Side chains at the interface of a minibinder and a GntR-type protein

An arginine stands out on a helix near the end of the target, an HTH gntR-type domain-containing protein from Pseudomonadota. The starting design, a three-helix minibinder of 65 residues, meets it with a salt bridge, a backbone hydrogen bond and nonpolar side chains.

Target sequence: MTMKKENSPQILSKKIAETIRNKLVIGELLPGQRLSEAILSEQLEISRNTLREVFRVLTQEGLLKHQPNRGVFVAIPDIASIIDIYQVRRLIECQALTQAYSMHPSVAKMKEAVTSAQLYRNNQNWVGVGTANMHFHTAIVELTDSKRLITFYRNISAELRLAFGLLNDPELLYAPYIDKNAHILELLDSGQTELAAKKMKDYLELSERTVLAAYTRKNNE

Starting binder: SRREYILALYRRRFQQNPAFARGLLDDLEEIRRERRENGEDDDDDDAASFIRDVIDVAREVLRAQ

A model of the two together, with the target as the first chain:
């Protein structure tokens, strides 16, 4: 996008919504965080009315929550939503790997995500590992070449990242998966797509157990 | 209800994959034991209630094995 374009309000609202979803995925916005219309509209260089429209869309999608007389807050996922997310992940991610081919452009994105996670681990930057892991799984869904699946999964990713942020144990939640992601990528690179999908199934089962255990331990102490 | 639907999905998964059920049950029971030892009561909130239901479903399925 090298030139200013005359955008309809609907196109602008979609772009801003995507910007906010990305802030959730990378952990920049945290669960339960109050969003200031003034600060955010100024940072994004949009009117408050445009931002309110975006807030309504994201609230309808379950990523934000409007509290009367208190404002707009980043959502706090419940355990039922987290479990439902893992059902979606099993359906989409495993199937995407089964149907993939090793020369797909998103394989390079998976490799970049693994490399980034390994570098972040070396610096004990577990939040950075979390973001790299999210990018790895998004790249898996991109293997489908389905714009609808990719768009849908981005909403799932944002909500999942909020769940991880709520549990607030980034080393536990992210570090064990760095080498597992690398292994899945290796299987995909060698054309072993069925085995990659099987390993993803095992991966997601372990991840779901870890998240439920962390949720049960929830240190609201 | 959404809760009942998700519990039914877990029952089905547990029946098809008893190892997953055993692993999850062991994890959750250990945590509840630790909480009792630390003097922490189970709350009546929706999350605690849901986890108790998951444990019950896992036990039921594994007993039928």

That arginine is target R209, and around it lie binder F20, G23, L24 and D27, all on helix 2. Binder helices 1 and 3 cover a nonpolar patch formed by target I79, A80 and I83. Positions up to 65 named here belong to the binder, and higher ones to the target. Every structure and every effect on binding comes from computation, not experiment. Each candidate is made from the running best, initially the starting design, and compared with it.

1. Suppose I6F/F20E were present. Would the design become a poorer binder? Prediction: Yes, a poorer one. In the starting design, I6 on helix 1 rests against target A80 and I83, and F20 against E205 and R209. The candidate cannot be placed reliably on the target. A ring at position 6 may crowd the patch, and glutamate at 20 may be repelled by E205, but neither effect is isolated. The starting design stays.

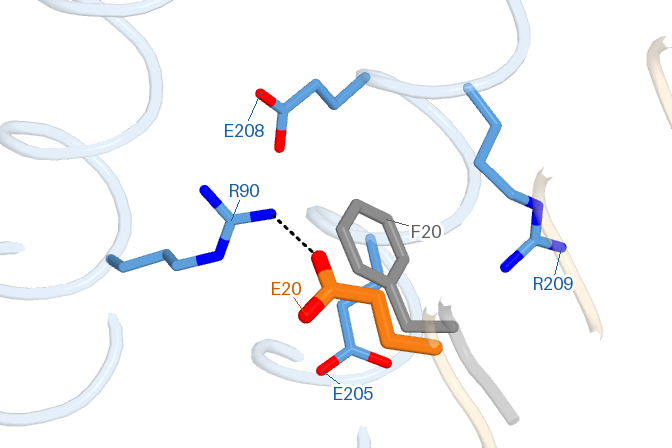
F20E beside target R90, E205, E208 and R209, with the old side chain gray, the new one orange and target residues blue. Here and below, any dashes link polar atoms that lie close in one sampled model; the description keeps to bonds found in a majority of the models.

2. With L28F/E34D/F50P, is binding tightened or loosened? Prediction: Loosened, by the look of it. On helix 2, L28 grazes target L212, A213 and T216, and E34 forms a salt bridge with R217. On helix 3, F50 covers target I79 and I83. No dependable arrangement emerges for the candidate. Proline may distort helix 3, aspartate may fall short of R217, or the new ring may not fit. The substitutions are dropped.

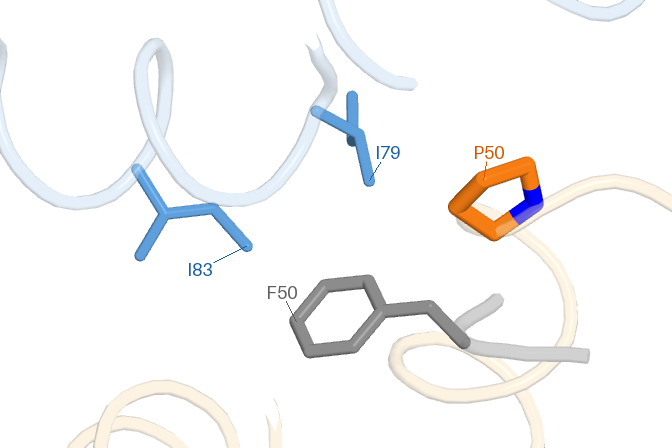
F50P with target I79 and I83.

3. True or false: relative to the running best, F50L would favor binding. Prediction: True. Phenylalanine sits firmly against target I79 and I83, whereas leucine only brushes them. Meanwhile, on helix 1, binder Y5 gains a hydrogen bond to target Q87, and L9 settles against the same residue. The smaller, still nonpolar side chain may let the binder seat itself better. F50L is carried forward.

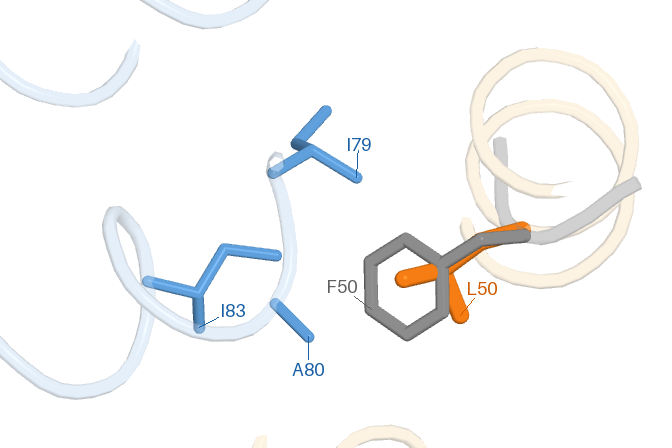
F50L with target I79, A80 and I83.

4. If Y10M were adopted, would it be worth keeping? Prediction: Not especially; binding barely changes. Y10, on helix 1, lies against target I83 and E208 and hydrogen-bonds to the latter. Methionine instead meets I79 and L212 as the binder shifts. Binder I6 gains contact with target I79, L9 with A80, and F20 with E208, while R2 leaves A80 and S81 and Y5 loses its bond to Q87. Gains and losses seem to cancel, and the running best stands.

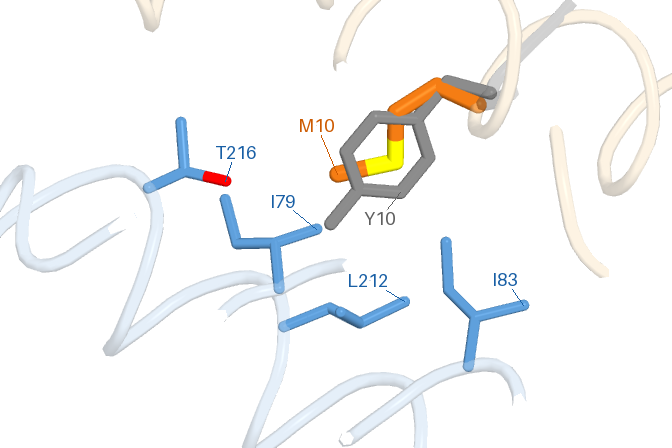
Y10M with target I79, I83, L212 and T216, the old binder overlaid on the new pose.

5. Does R2H/L9Y/L50N make the association less stable? Prediction: Yes, far less stable. In the running best, R2 on helix 1 forms a salt bridge with target D78, touches A80 and hydrogen-bonds to S81. L9 leans on Q87, and L50 skims I79 and I83. The candidate finds no trustworthy placement. Histidine, shorter and mostly neutral, probably forfeits the salt bridge, and polar asparagine seems ill suited to the isoleucines, though tyrosine may contribute too. None is kept.

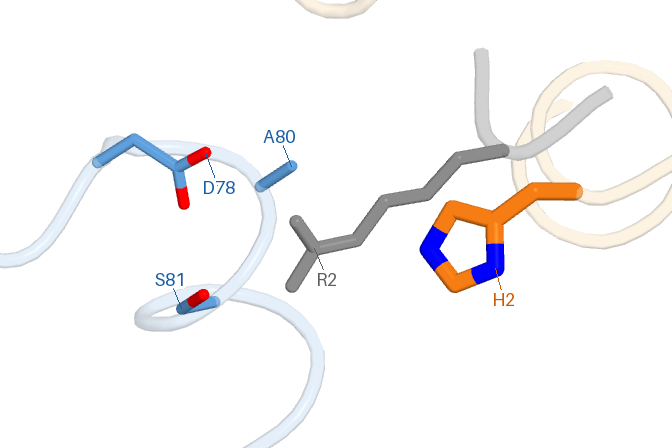
R2H with target D78, A80 and S81, the candidate overlaid on the earlier design's pose.

6. Suppose R36E/E40D were present. Would the design bind more poorly? Prediction: Yes, more poorly. Neither position 36 on helix 2 nor position 40 in the following loop holds a lasting contact with the target, before or after. Binder Y5 loses its hydrogen bond to Q87, but the contacts do not show why. Added negative charge beside an already acidic loop may unsettle the binder. The running best is unchanged.

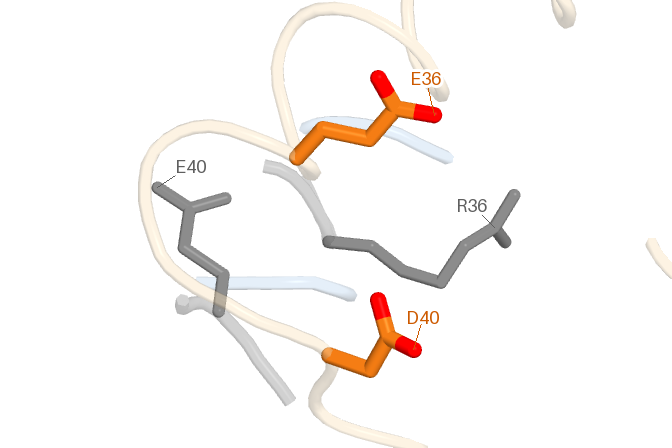
R36E/E40D, the old binder overlaid on the new pose, with no target residue near enough to draw.

7. With D27E/L28N, is binding tightened or loosened? Prediction: Greatly loosened, it appears. On helix 2, D27 pairs with the charge of target R209, while L28 lightly touches L212, A213 and T216. The candidate's position is too uncertain for its contacts to be read. Glutamate keeps the charge but may overreach, and asparagine removes a nonpolar side chain that may support both fold and interface. Either could be responsible, and both are discarded.

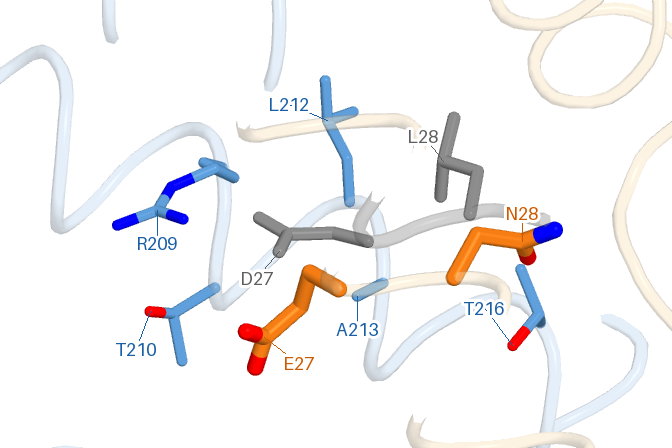
D27E/L28N with target R209, T210, L212, A213 and T216.

8. True or false: relative to the running best, Y10F would favor binding. Prediction: True. Without its hydroxyl, the ring gives up the hydrogen bond to target E208 and moves from I83 and E208 to I79 and L212. As the binder shifts, R3 gains a salt bridge with target E221, I6 meets E221, and L9 meets A80. R2 leaves A80 and S81, and Y5 loses its bond to Q87. Methionine reaches the same nonpolar pair without benefit, so a rigid ring probably fills this space better. Y10F joins F50L.

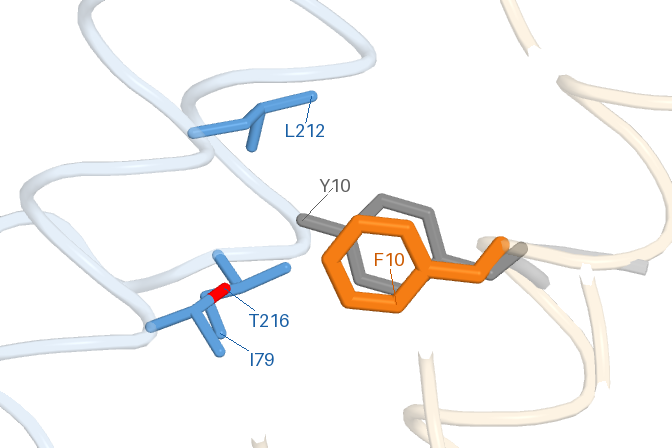
Y10F with target I79, L212 and T216, the old binder overlaid on the new pose.

9. If R32Q/R35M/D46N were adopted, would it be worth keeping? Prediction: Yes, binding improves. R32 and R35 on helix 2 and D46 in the loop have no persistent target partner. Afterward Q32 still has none, while M35 brushes target R217 and N46 brushes N219. Removing positive charge near R217 may help, but such light contacts explain little, and no single substitution can be credited. All three enter the running best.

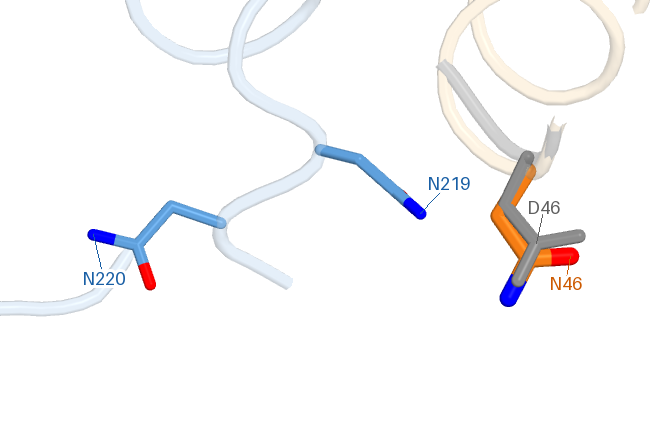
D46N with target N219 and N220.

10. Does G23E/S49V/I51V make the association less stable? Prediction: Yes, less stable. G23 hydrogen-bonds to target R209 through its backbone, and glutamate replaces this with side-chain contact and a salt bridge. I51 on helix 3 lies against T216 and R217, but the shorter valine reaches only T216. Loop position 49 has no steady partner either way, and binder R3 loses its salt bridge with E221. The new charge pair apparently cannot offset the losses, so the candidate is set aside.

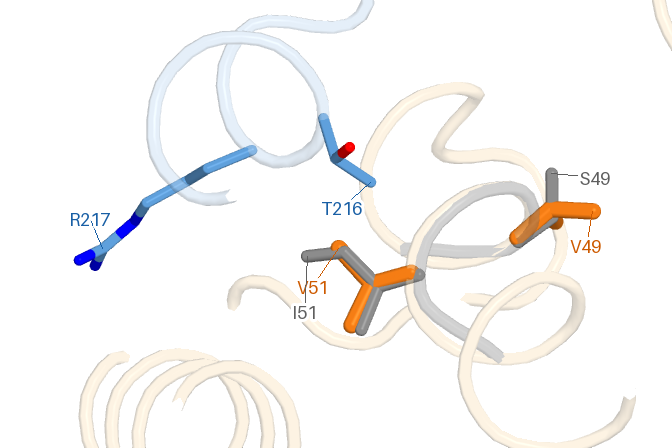
S49V/I51V with target T216 and R217.

11. Suppose F20Y were present. Would the design become a poorer binder? Prediction: Yes, a poorer one. F20 now nestles against target E208, R209 and L212. Tyrosine keeps E208 and R209 but trades L212 for E205. Binder G23 also loses its backbone bond to R209, and I6 parts from E221. The hydroxyl plausibly draws the ring toward more polar surroundings and disturbs the fit around R209. Phenylalanine stays.

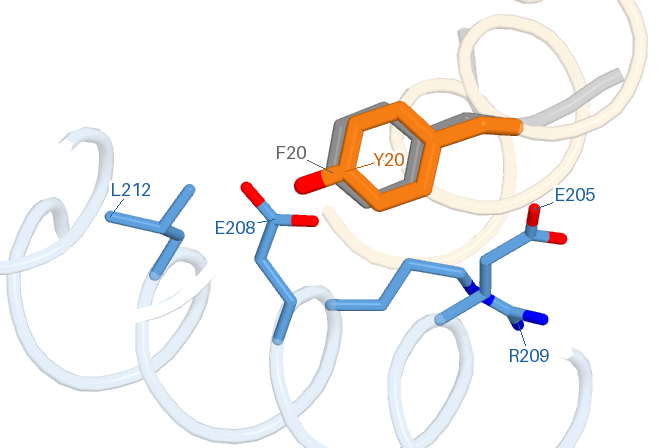
F20Y with target E205, E208, R209 and L212.

12. With R63A, is binding tightened or loosened? Prediction: Seemingly neither. Position 63 lies near the end of helix 3, where neither arginine nor alanine engages the target consistently. Both suit a helix, which may be why the exchange matters so little. The running best retains R63.

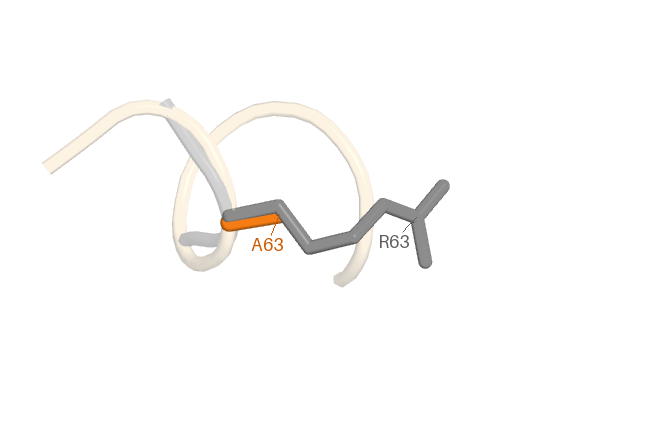
R63A, with no target residue near enough to draw.

13. True or false: relative to the running best, R2K/I6R/A47Y would favor binding. Prediction: False; it would strongly disfavor binding. R2 forms a salt bridge with target D78, lies along E221 and hydrogen-bonds to its backbone, and lysine keeps none of this. R6 retains the isoleucine's contacts with I79 and E221 and adds a bond to the E221 backbone. In the loop, Y47 loses the alanine's faint contacts with T216, R217 and N219. Binder R13 shifts its packing from E208 to I83, and D27 fits less closely against R209. Losing the R2 contacts and placing a charge beside I79 are plausible costs, though not separable here. The candidate is dropped.

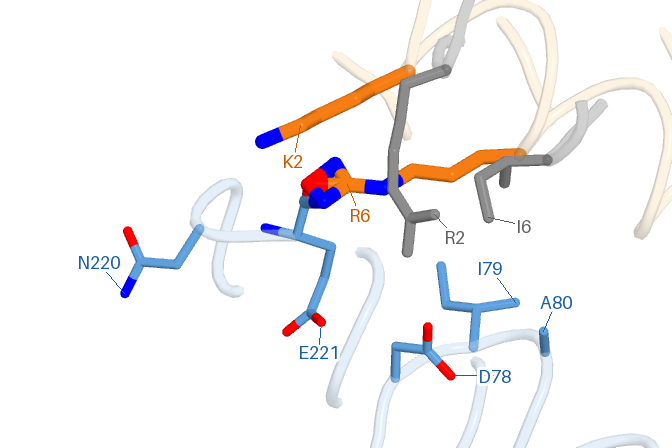
R2K/I6R with target D78, I79, A80, N220 and E221.

14. If D27W/I51Y were adopted, would it be worth keeping? Prediction: No, binding declines sharply. D27 sits against target R209 and pairs with its charge, while I51 rests on T216 and R217. No reliable complex emerges for the candidate. Tryptophan cannot supply the salt bridge, and either bulky ring may obstruct the target helix. The running best stands.

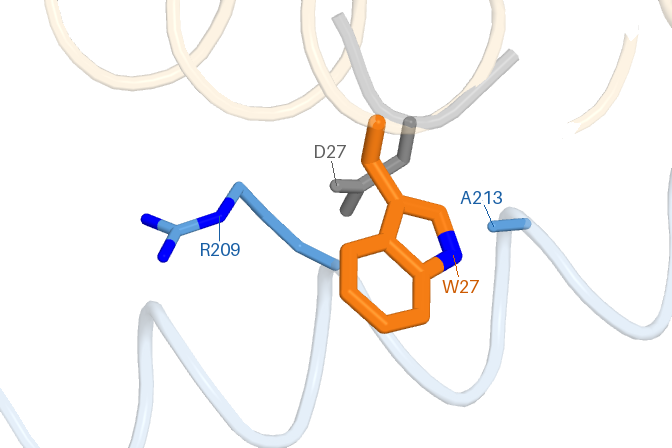
D27W with target R209 and A213.

15. Does A48S/D53N make the association less stable? Prediction: No, it becomes more stable. Loop position 48 and helix 3 position 53 lack steady target contacts both before and after. Elsewhere, binder R3 now also nestles against target E221. The contacts do not readily explain the gain, which may arise indirectly through loop shape or reduced negative charge. Both substitutions are kept.

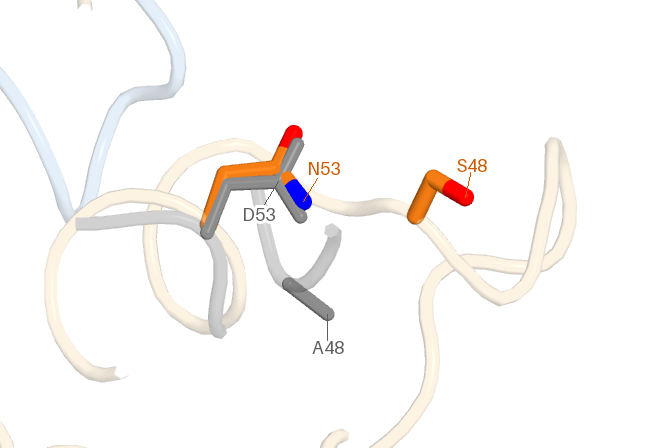
A48S/D53N, the old binder overlaid on the new pose, with no target residue near enough to draw.

The best design overall is candidate 15, which carries Y10F/R32Q/R35M/D46N/A48S/F50L/D53N and is predicted to bind far better than the starting design.

Final binder: SRREYILALFRRRFQQNPAFARGLLDDLEEIQREMRENGEDDDDDNASSLIRNVIDVAREVLRAQ

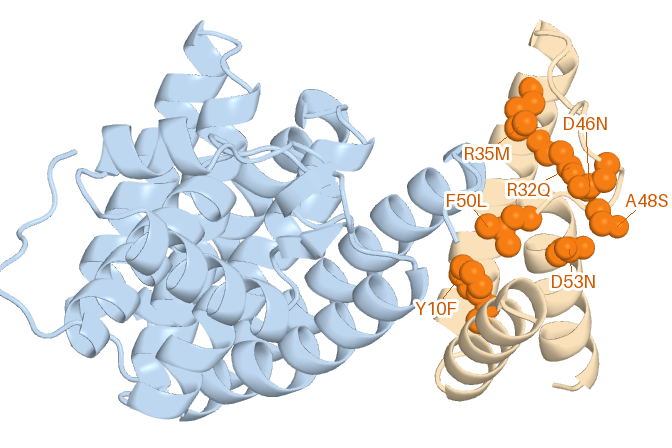
The whole final complex, with the target pale blue, the binder pale orange and side chains that differ from the start as orange spheres.

In this confidently modelled complex, the binder follows the target helix from E205 to R217 and reaches across to I79 and A80. The predictions favor a nonpolar center, with phenylalanine over tyrosine at binder positions 10 and 20, both touching target L212. Aliphatic side chains surround them: I6 and L9 meet I79 and A80, while L24, L28, I31, L50, I51 and V54 line the stretch around A213 and T216. At position 50, leucine is favored over phenylalanine.

Around that center, the favored design matches charges, with binder R2 to target D78, R3 to E221, R13 to E208, D27 to R209 and E34 to R217. Binder N17 and the G23 backbone add hydrogen bonds to E205 and R209, respectively. Although the evidence comes from combined substitutions, the predictions argue against replacing R2 or D27, putting polar or charged side chains at 6, 20, 28 or 50, introducing proline or a bulky ring at the start of helix 3, and adding negative charge beside the binder's acidic loop.